ATP-binding cassette domain-containing protein, from unclassified Mesorhizobium: MVGRDIADLFKRESRPSGENLLEIKGLTTERITGIDLSVRKGEVLGIAGLMGAGRSELAKAIVGYDRRLGGTVSMNGIPVPPDSPHAAIVAGIGFAPEDRKHEALLMFRSILDNAALCVADRTSSFGLFSRRKALDVVSPLAAKMAIKAPDLDVPVAKLSGGNQQKVVLARWLARQPMLLILDEPTRGIDIGAKADIYRLIEELAAGGIGLILISSEMPELIGLADRVLVMAEGRITAELNRPHIDETSILRHAMPRAALQREGLAP
Starting nanobody, numbered sequentially along the chain shown: EVQLVESGGGLVQAGGSLGLSCSASGLVSFILIMGWYRQAPGKQREFVARIYLFGNTDYADTVKGRFTISRDNAKNTVYLQMNSLKPEDTAVYYCSSKELLTPPYWGQGTLVTVSS

Predicted complex (target, then binder):
Amino acid sequence: MVGRDIADLFKRESRPSGENLLEIKGLTTERITGIDLSVRKGEVLGIAGLMGAGRSELAKAIVGYDRRLGGTVSMNGIPVPPDSPHAAIVAGIGFAPEDRKHEALLMFRSILDNAALCVADRTSSFGLFSRRKALDVVSPLAAKMAIKAPDLDVPVAKLSGGNQQKVVLARWLARQPMLLILDEPTRGIDIGAKADIYRLIEELAAGGIGLILISSEMPELIGLADRVLVMAEGRITAELNRPHIDETSILRHAMPRAALQREGLAP
Amino acid sequence: EVQLVESGGGLVQAGGSLGLSCSASGLVSFILIMGWYRQAPGKQREFVARIYLFGNTDYADTVKGRFTISRDNAKNTVYLQMNSLKPEDTAVYYCSSKELLTPPYWGQGTLVTVSS
Repeated sequence: MVGRDIADLFKRESRPSGENLLEIKGLTTERITGIDLSVRKGEVLGIAGLMGAGRSELAKAIVGYDRRLGGTVSMNGIPVPPDSPHAAIVAGIGFAPEDRKHEALLMFRSILDNAALCVADRTSSFGLFSRRKALDVVSPLAAKMAIKAPDLDVPVAKLSGGNQQKVVLARWLARQPMLLILDEPTRGIDIGAKADIYRLIEELAAGGIGLILISSEMPELIGLADRVLVMAEGRITAELNRPHIDETSILRHAMPRAALQREGLAP
Repeated sequence: EVQLVESGGGLVQAGGSLGLSCSASGLVSFILIMGWYRQAPGKQREFVARIYLFGNTDYADTVKGRFTISRDNAKNTVYLQMNSLKPEDTAVYYCSSKELLTPPYWGQGTLVTVSS
């Protein structure tokens, strides 16, 4: 009886219309050009585009893995220095890359070791790793995320893809990021585990965390994003807002200019 | 597994001020939202204020400008400073917290009585 009115506390439509969190002006690398975008606190910004559009390159440019040739990235009005993944972490940016096995996880190491990576400064004593401190931080998150393993000492290589993704996410959540960038977060994950990730995205956004969601699955973008930016050929070609986030609009702006001209859809 | 403990309730004269606090303890992981609700006798529970992890706030129209919510993330504690209190603010005030992937937790409530 009481719980029904309380559910309004966590509805997506009661999400804060927050101030700007991430501001990007003119961001340019070898693969992307002149990117302008912003993300508000509690906003899910979807990034759409065909293969080769520059979506993963945008994520890597924001988090300092790719060399910034121009433009600025700011978090809460404070510039994030270029070319430094550490600076992005300090600014409160977390990143779950598309290829978790080769870009995120230490496959031979335990769940605990992997999940504690981003809070090593909080889980060490006199420069030495403390298992107890790592357990205190990681165990509540692993339990709440229902990571299915006998214990946290299990190597991540033995986990399902869905549980491996939860470990990547737990790593960043342990640091309580202000912004989380998710590059194809459900790729290679079964339908049941996808639902867990969708619920996580919605709850993080409802809690005021900004998200960038890169996905090639149209239903995910349409269902989860508050706005969608469409990329083609390393540039943003459109911004779509609700209720106009739909497959036709996304595809129109995702097609390369040459392909549009062959089909008679652009001048 | 998570327990919310309120303090600060009591009797105050109209026009006065009162500060409430609520601390979360137990198996706490990642508290996204903390907030306050209230319930007057014979009425439904109503939203008062909420505060998000990074400081954004929402207030009910009936308390805007008079109440201020704040939180101390290191202590997992939320505060409600209530100024310019009116008799219609008399209610049991409940603390609430929402962690990631769990139903919300609720405190036992603390009575605030505003006398005319």
Both the complex structures and the binding outcomes below were computed, with binding judged from the predicted interfaces; nothing was measured.

In silico, the tyrosine 52 to serine mutant's affinity declined relative to the starting design, the first incumbent. In CDR2, the binder's Tyr52 had rested against target Pro16 and Gly207; Ser52 reached only Gly207. Elsewhere, Leu27 lost its contacts with target Pro140 and Lys144, while Ser29 and Phe54 gained backbone hydrogen bonds to Gln176 and Lys41. The smaller side chain probably gave up useful contact area. Tyr52 was retained.

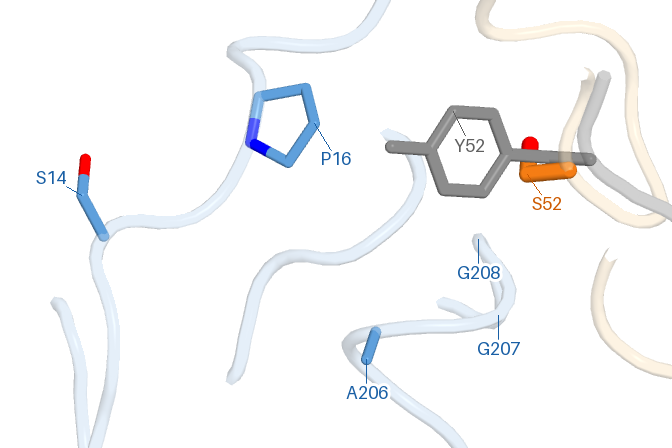
Close-up of tyrosine 52 to serine, with the old side chain in gray, the new one in orange, and target residues Ser14, Pro16, Ala206, Gly207 and Gly208 in blue. Only one of the repeated predictions is pictured each time, with dashes for its possible hydrogen bonds; a bond that most other predictions lack is treated as absent in the text.

Here is what serine 96 to valine plus lysine 98 to leucine, both in CDR3, did to this binder in the model: they lowered its predicted affinity sharply. Ser96 had no steady target contact, whereas Lys98 formed a salt bridge with target Glu203. Leucine carries no charge and could not keep that bridge, which may account for much of the loss, although the edits were not separated. The mutant's predicted pose was too uncertain to show new contacts. The incumbent was unchanged.

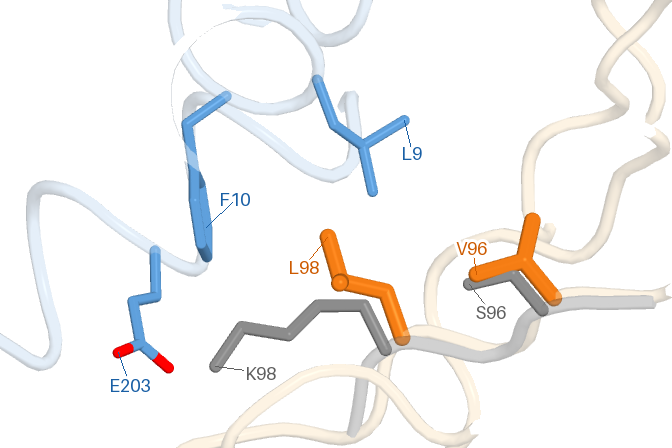
Close-up of lysine 98 to leucine and serine 96 to valine, with target residues Leu9, Phe10 and Glu203.

Versus the incumbent, the mutant combining leucine 53 to phenylalanine in CDR2 with threonine 102 to aspartate and proline 104 to serine in CDR3 was predicted to bind better. Leu53 had made only marginal contact with target Gln176 and Gly207; Phe53 lay firmly against Gln176. Thr102 had touched target Lys144, and Asp102 added a salt bridge to it. Pro104 had met target Phe10, a contact Ser104 lost. Opposite charges at Lys144 plausibly helped, but the three edits cannot be ranked. All three were carried forward.

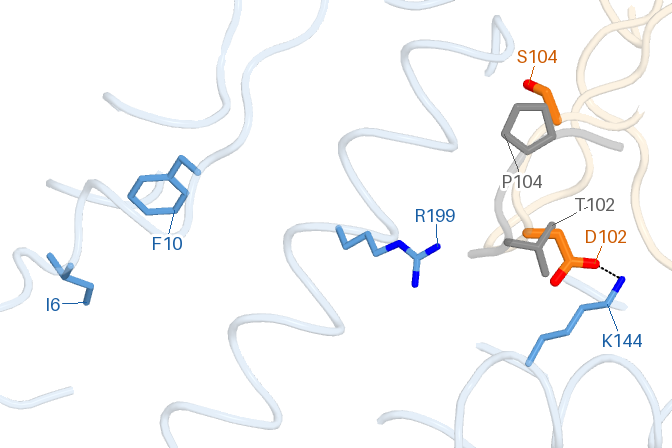
Close-up of threonine 102 to aspartate and proline 104 to serine, with target residues Ile6, Phe10, Lys144 and Arg199.

In silico, the affinity of the mutant with phenylalanine 30 to isoleucine, tyrosine 52 to asparagine and phenylalanine 53 to leucine declined sharply relative to the incumbent. Phe30, in CDR1, and Phe53 had both lain against target Gln176, while Tyr52 had contacted target Pro16 and Gly207. The new pose was not reliable enough to read. Losing three aromatic rings at once may have weakened the interface, but no single edit could be blamed. None was kept.

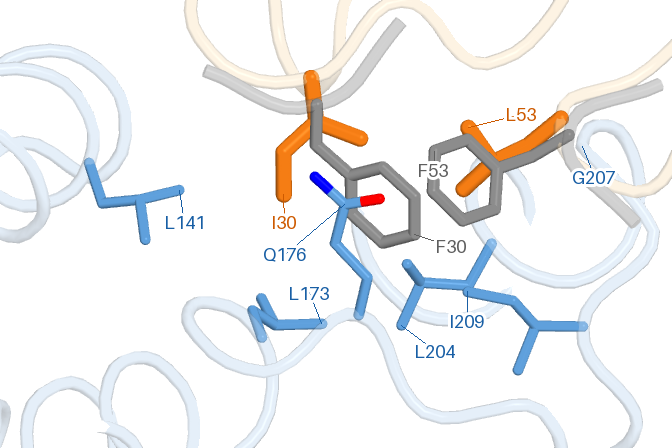
Close-up of phenylalanine 30 to isoleucine and phenylalanine 53 to leucine, with target residues Leu141, Leu173, Gln176, Leu204, Gly207 and Ile209.

Here is what phenylalanine 54 to asparagine did to this binder in the model: it raised predicted affinity. In CDR2, Phe54 had sat against target Pro177, Met178 and Ile209. Asn54 instead lay beside target Lys41 and Gly208, with a backbone hydrogen bond to Lys41 and a side-chain hydrogen bond to the backbone of Gly208. Phe30 also gained contact with Pro177, and Phe53 with Met178. A polar side chain probably suited this stretch of exposed loop backbone better than a ring did. Asn54 joined the incumbent.

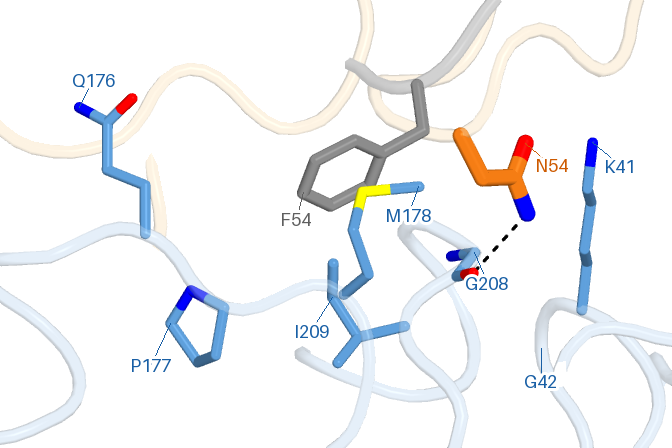
Close-up of phenylalanine 54 to asparagine, with target residues Lys41, Gly42, Gln176, Pro177, Met178, Gly208 and Ile209.

Versus the incumbent, the mutant with leucine 32 to asparagine and tyrosine 52 to tryptophan was predicted to bind far worse. Leu32, in CDR1, had nestled against target Gly207 and Ile209, and Tyr52 against Gly207. No dependable pose emerged for the mutant. A polar asparagine was probably a poor match for Ile209, though the bulkier tryptophan may have contributed too. Both edits were dropped.

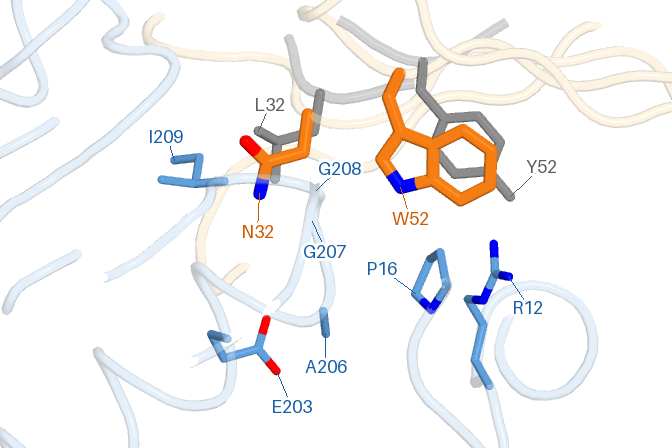
Close-up of tyrosine 52 to tryptophan and leucine 32 to asparagine, with target residues Arg12, Pro16, Glu203, Ala206, Gly207, Gly208 and Ile209.

In silico, the affinity of the mutant with phenylalanine 30 to lysine, tyrosine 52 to threonine and leucine 101 to tryptophan declined sharply relative to the incumbent. Phe30 had touched target Leu173, Gln176, Pro177 and Ile209; Tyr52 had touched Gly207. In CDR3, Leu101 had contacted target Lys144, Met145, Arg199 and Leu200 and made a backbone hydrogen bond to Glu203. The replacement contacts could not be read with confidence. Putting a charged lysine among largely nonpolar neighbors was a likely cost, but its share was not isolated. The incumbent stood.

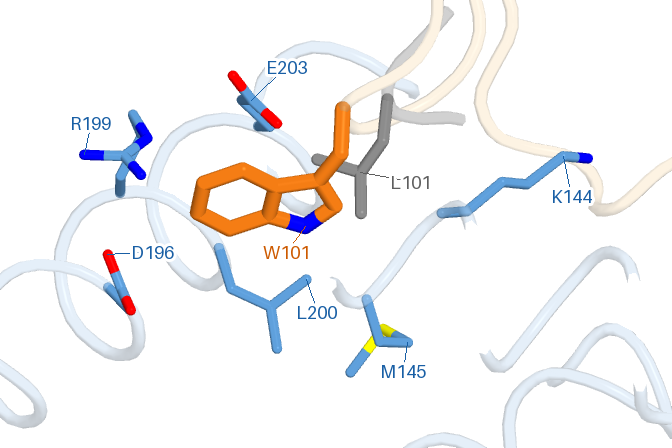
Close-up of leucine 101 to tryptophan, with target residues Lys144, Met145, Asp196, Arg199, Leu200 and Glu203.

Here is what phenylalanine 30 to isoleucine, phenylalanine 53 to proline and asparagine 54 to serine did to this binder in the model: together they lowered predicted affinity sharply. Phe30 had spanned target Leu173, Gln176, Pro177 and Ile209, and Phe53 had covered Gln176 and Met178. Asn54 had held Lys41 and Gly208 through hydrogen bonds. The mutant's placement was too doubtful to show which contacts survived. Removing two aromatic side chains probably cost contact area, but the separate effects remained unknown. All three edits were discarded.

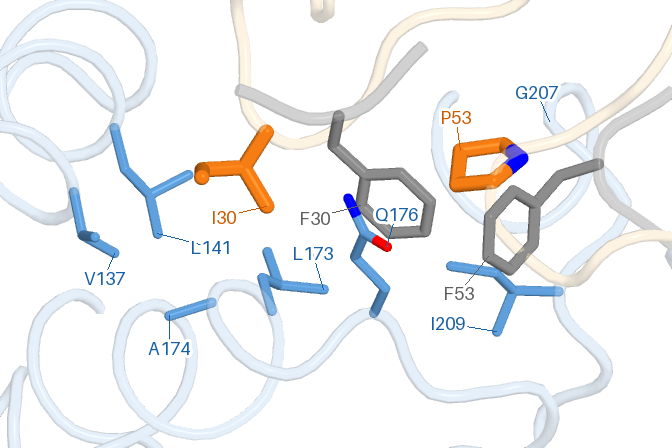
Close-up of phenylalanine 30 to isoleucine and phenylalanine 53 to proline, with target residues Val137, Leu141, Leu173, Ala174, Gln176, Gly207 and Ile209.

Versus the incumbent, the mutant with leucine 32 to serine, tyrosine 52 to glutamate and asparagine 56 to arginine was predicted to bind far worse. Leu32 had met target Gly207 and Ile209, Tyr52 had met Gly207, and Asn56, in CDR2, had only grazed Gly18 and Lys41. Again the modelled pose was unclear. Arginine near the like-charged Lys41 may have been unfavorable, as may the loss of leucine's nonpolar surface; the combination did not distinguish them. The incumbent kept its original residues.

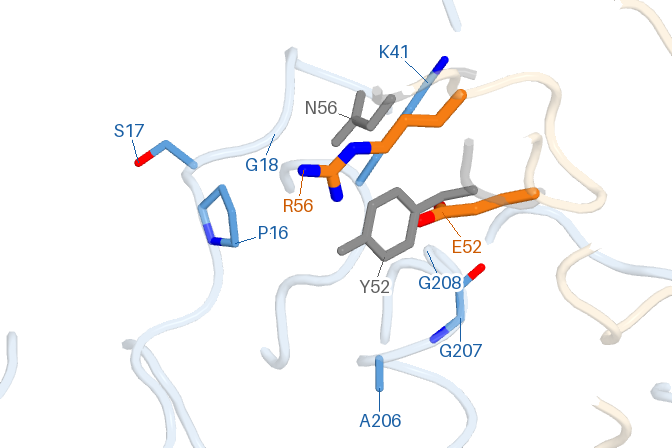
Close-up of tyrosine 52 to glutamate and asparagine 56 to arginine, with target residues Pro16, Ser17, Gly18, Lys41, Ala206, Gly207 and Gly208.

In silico, the affinity of the mutant with serine 29 to glutamine and serine 104 to proline improved over the incumbent. In CDR1, Ser29 had touched target Leu141, hydrogen-bonded to Lys144 and made a backbone hydrogen bond to Gln176. Gln29 kept the Gln176 bond but exchanged the other contacts for Pro140. At position 104, neither serine nor the restored proline had a steady target contact. The contacts did not explain the gain, nor show which edit supplied it. Both were carried forward.

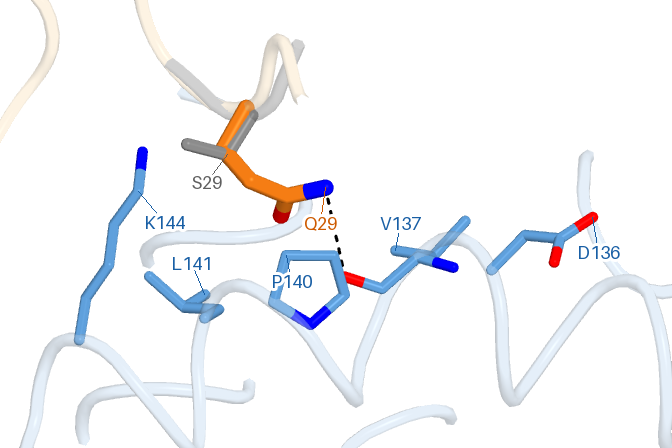
Close-up of serine 29 to glutamine, with target residues Asp136, Val137, Pro140, Leu141 and Lys144.

Here is what phenylalanine 30 to leucine, made alone, did to this binder in the model: it lowered predicted affinity sharply. Phe30 had reached target Leu173, Gln176, Pro177 and Ile209, whereas Leu30 retained only Gln176. Neighboring Leu32 also lost contact with Ile209. Leucine is nonpolar too, so the smaller, non-aromatic side chain probably covered too little of this surface. Phe30 was restored.

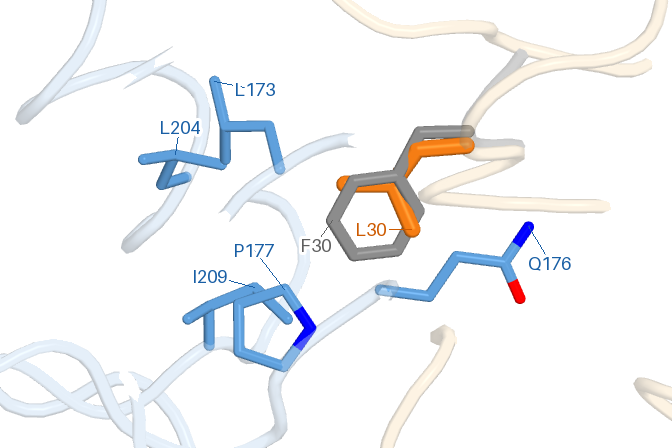
Close-up of phenylalanine 30 to leucine, with target residues Leu173, Gln176, Pro177, Leu204 and Ile209.

Versus the incumbent, the tyrosine 52 to aspartate mutant was predicted to bind better. Tyr52 had contacted target Gly207; Asp52 contacted both Gly207 and Gly208. Nearby, Leu32 gained Leu204, while Phe53 gained Ile209 and a backbone-to-backbone hydrogen bond with Gly207. Part of the benefit may have come through these neighbors, since the contacts of residue 52 itself changed little. Asp52 entered the incumbent.

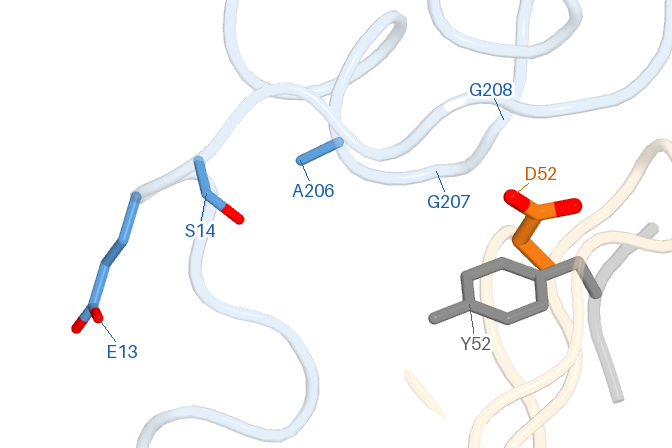
Close-up of tyrosine 52 to aspartate, with target residues Glu13, Ser14, Ala206, Gly207 and Gly208.

In silico, the affinity of the mutant with phenylalanine 30 to leucine, aspartate 52 to leucine and leucine 101 to phenylalanine declined sharply relative to the incumbent. Leu30 again kept only target Gln176, and Leu52 lost Gly208 while holding Gly207. Phe101 still touched Lys144 and Leu200 and kept its backbone hydrogen bond to Glu203, trading Met145 for Arg199 and Glu203 side contacts. Leu32 lost Leu204 and Ile209, and Ile33 lost Gly207. The position 30 edit had already failed alone, so it probably accounted for much of the decline; the other two remained unresolved. The incumbent was unchanged.

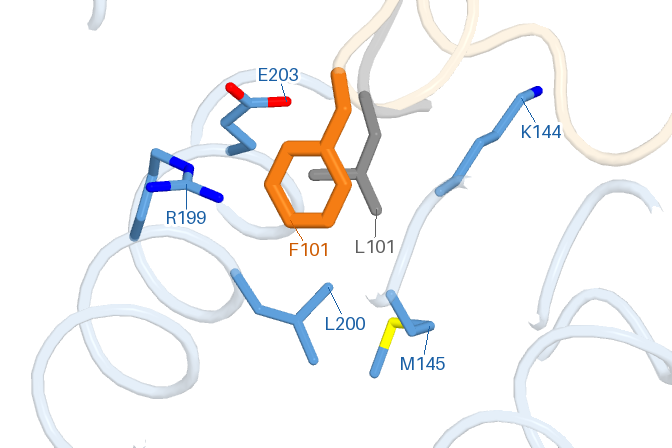
Close-up of leucine 101 to phenylalanine, with target residues Lys144, Met145, Arg199, Leu200 and Glu203.

Here is what serine 96 to aspartate did to this binder in the model: it left predicted affinity about the same. Neither Ser96 nor Asp96, in CDR3, made a steady target contact, which fits the absence of a clear effect. The edit was not carried forward.

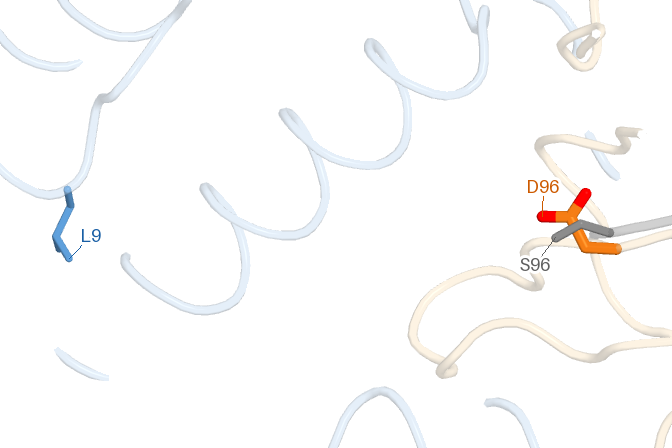
Close-up of serine 96 to aspartate, with target residue Leu9.

Versus the incumbent, the asparagine 56 to glutamine mutant was predicted to bind about equally well. Asn56 had hydrogen-bonded through its side chain to the backbone of target Lys41. Gln56 kept that bond and added contact with Lys41. Both residues carry an amide, which probably explains their similar behavior. Asn56 was retained.

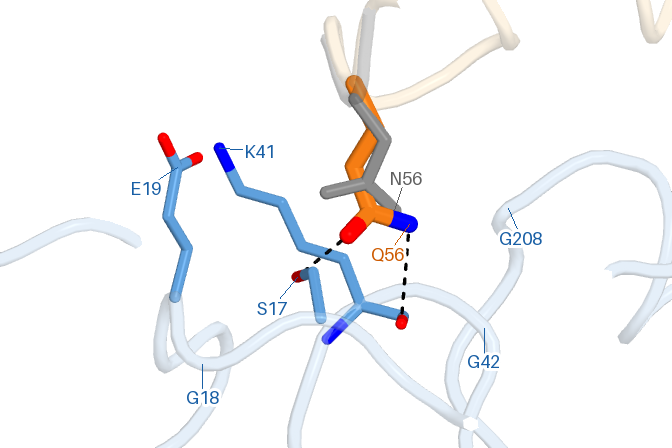
Close-up of asparagine 56 to glutamine, with target residues Ser17, Gly18, Glu19, Lys41, Gly42 and Gly208.

The overall best was therefore the aspartate 52 mutant, predicted to bind far better than the starting design: EVQLVESGGGLVQAGGSLGLSCSASGLVQFILIMGWYRQAPGKQREFVARIDFNGNTDYADTVKGRFTISRDNAKNTVYLQMNSLKPEDTAVYYCSSKELLDPPYWGQGTLVTVSS

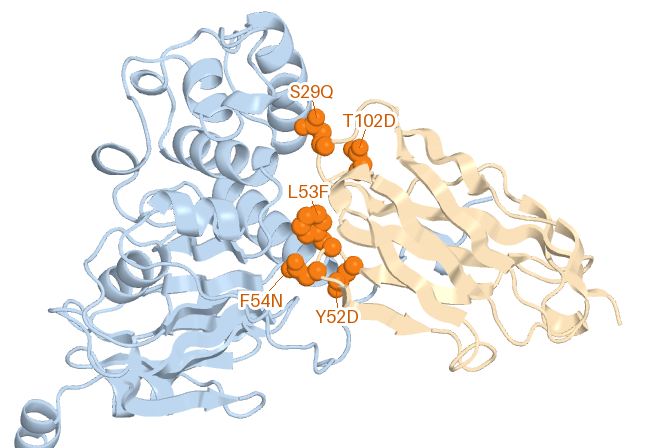
The whole final complex, with the target in pale blue, the binder in pale orange, and the side chains that differ from the start as orange spheres.

For this target, the predictions favored an aromatic residue at binder position 30, where phenylalanine covered Leu173, Gln176, Pro177 and Ile209. Leucine failed there alone; isoleucine and lysine failed only in combinations. They also favored keeping nonpolar leucine at 32, against Leu204, Gly207 and Ile209, although its polar replacements were never tested alone. In CDR2, aspartate was the best residue tried at 52 and serine was worse than tyrosine, while asparagine at 54 suited the loop around Lys41 and Gly208 better than phenylalanine. Phenylalanine at 53 looked useful beside Gln176, Met178 and Ile209, but it arrived with other edits. At 56, asparagine and glutamine were interchangeable.

In CDR3, the predictions favored matching charge with charge: Lys98 with target Glu203, and Glu99 and Asp102 with target Lys144. Support for 98 and 102 came from combined edits, and Glu99 was never varied. Leucine at 101 fitted among Lys144, Met145 and Leu200; larger aromatic replacements appeared only in losing combinations, so their own effects stayed open. So did the separate value of glutamine at 29 and proline at 104. Position 96 tolerated aspartate without benefit. The clearest things to avoid were shrinking the aromatic side chain at 30 and, more tentatively, removing the charge at 98 or placing polar residues at 32.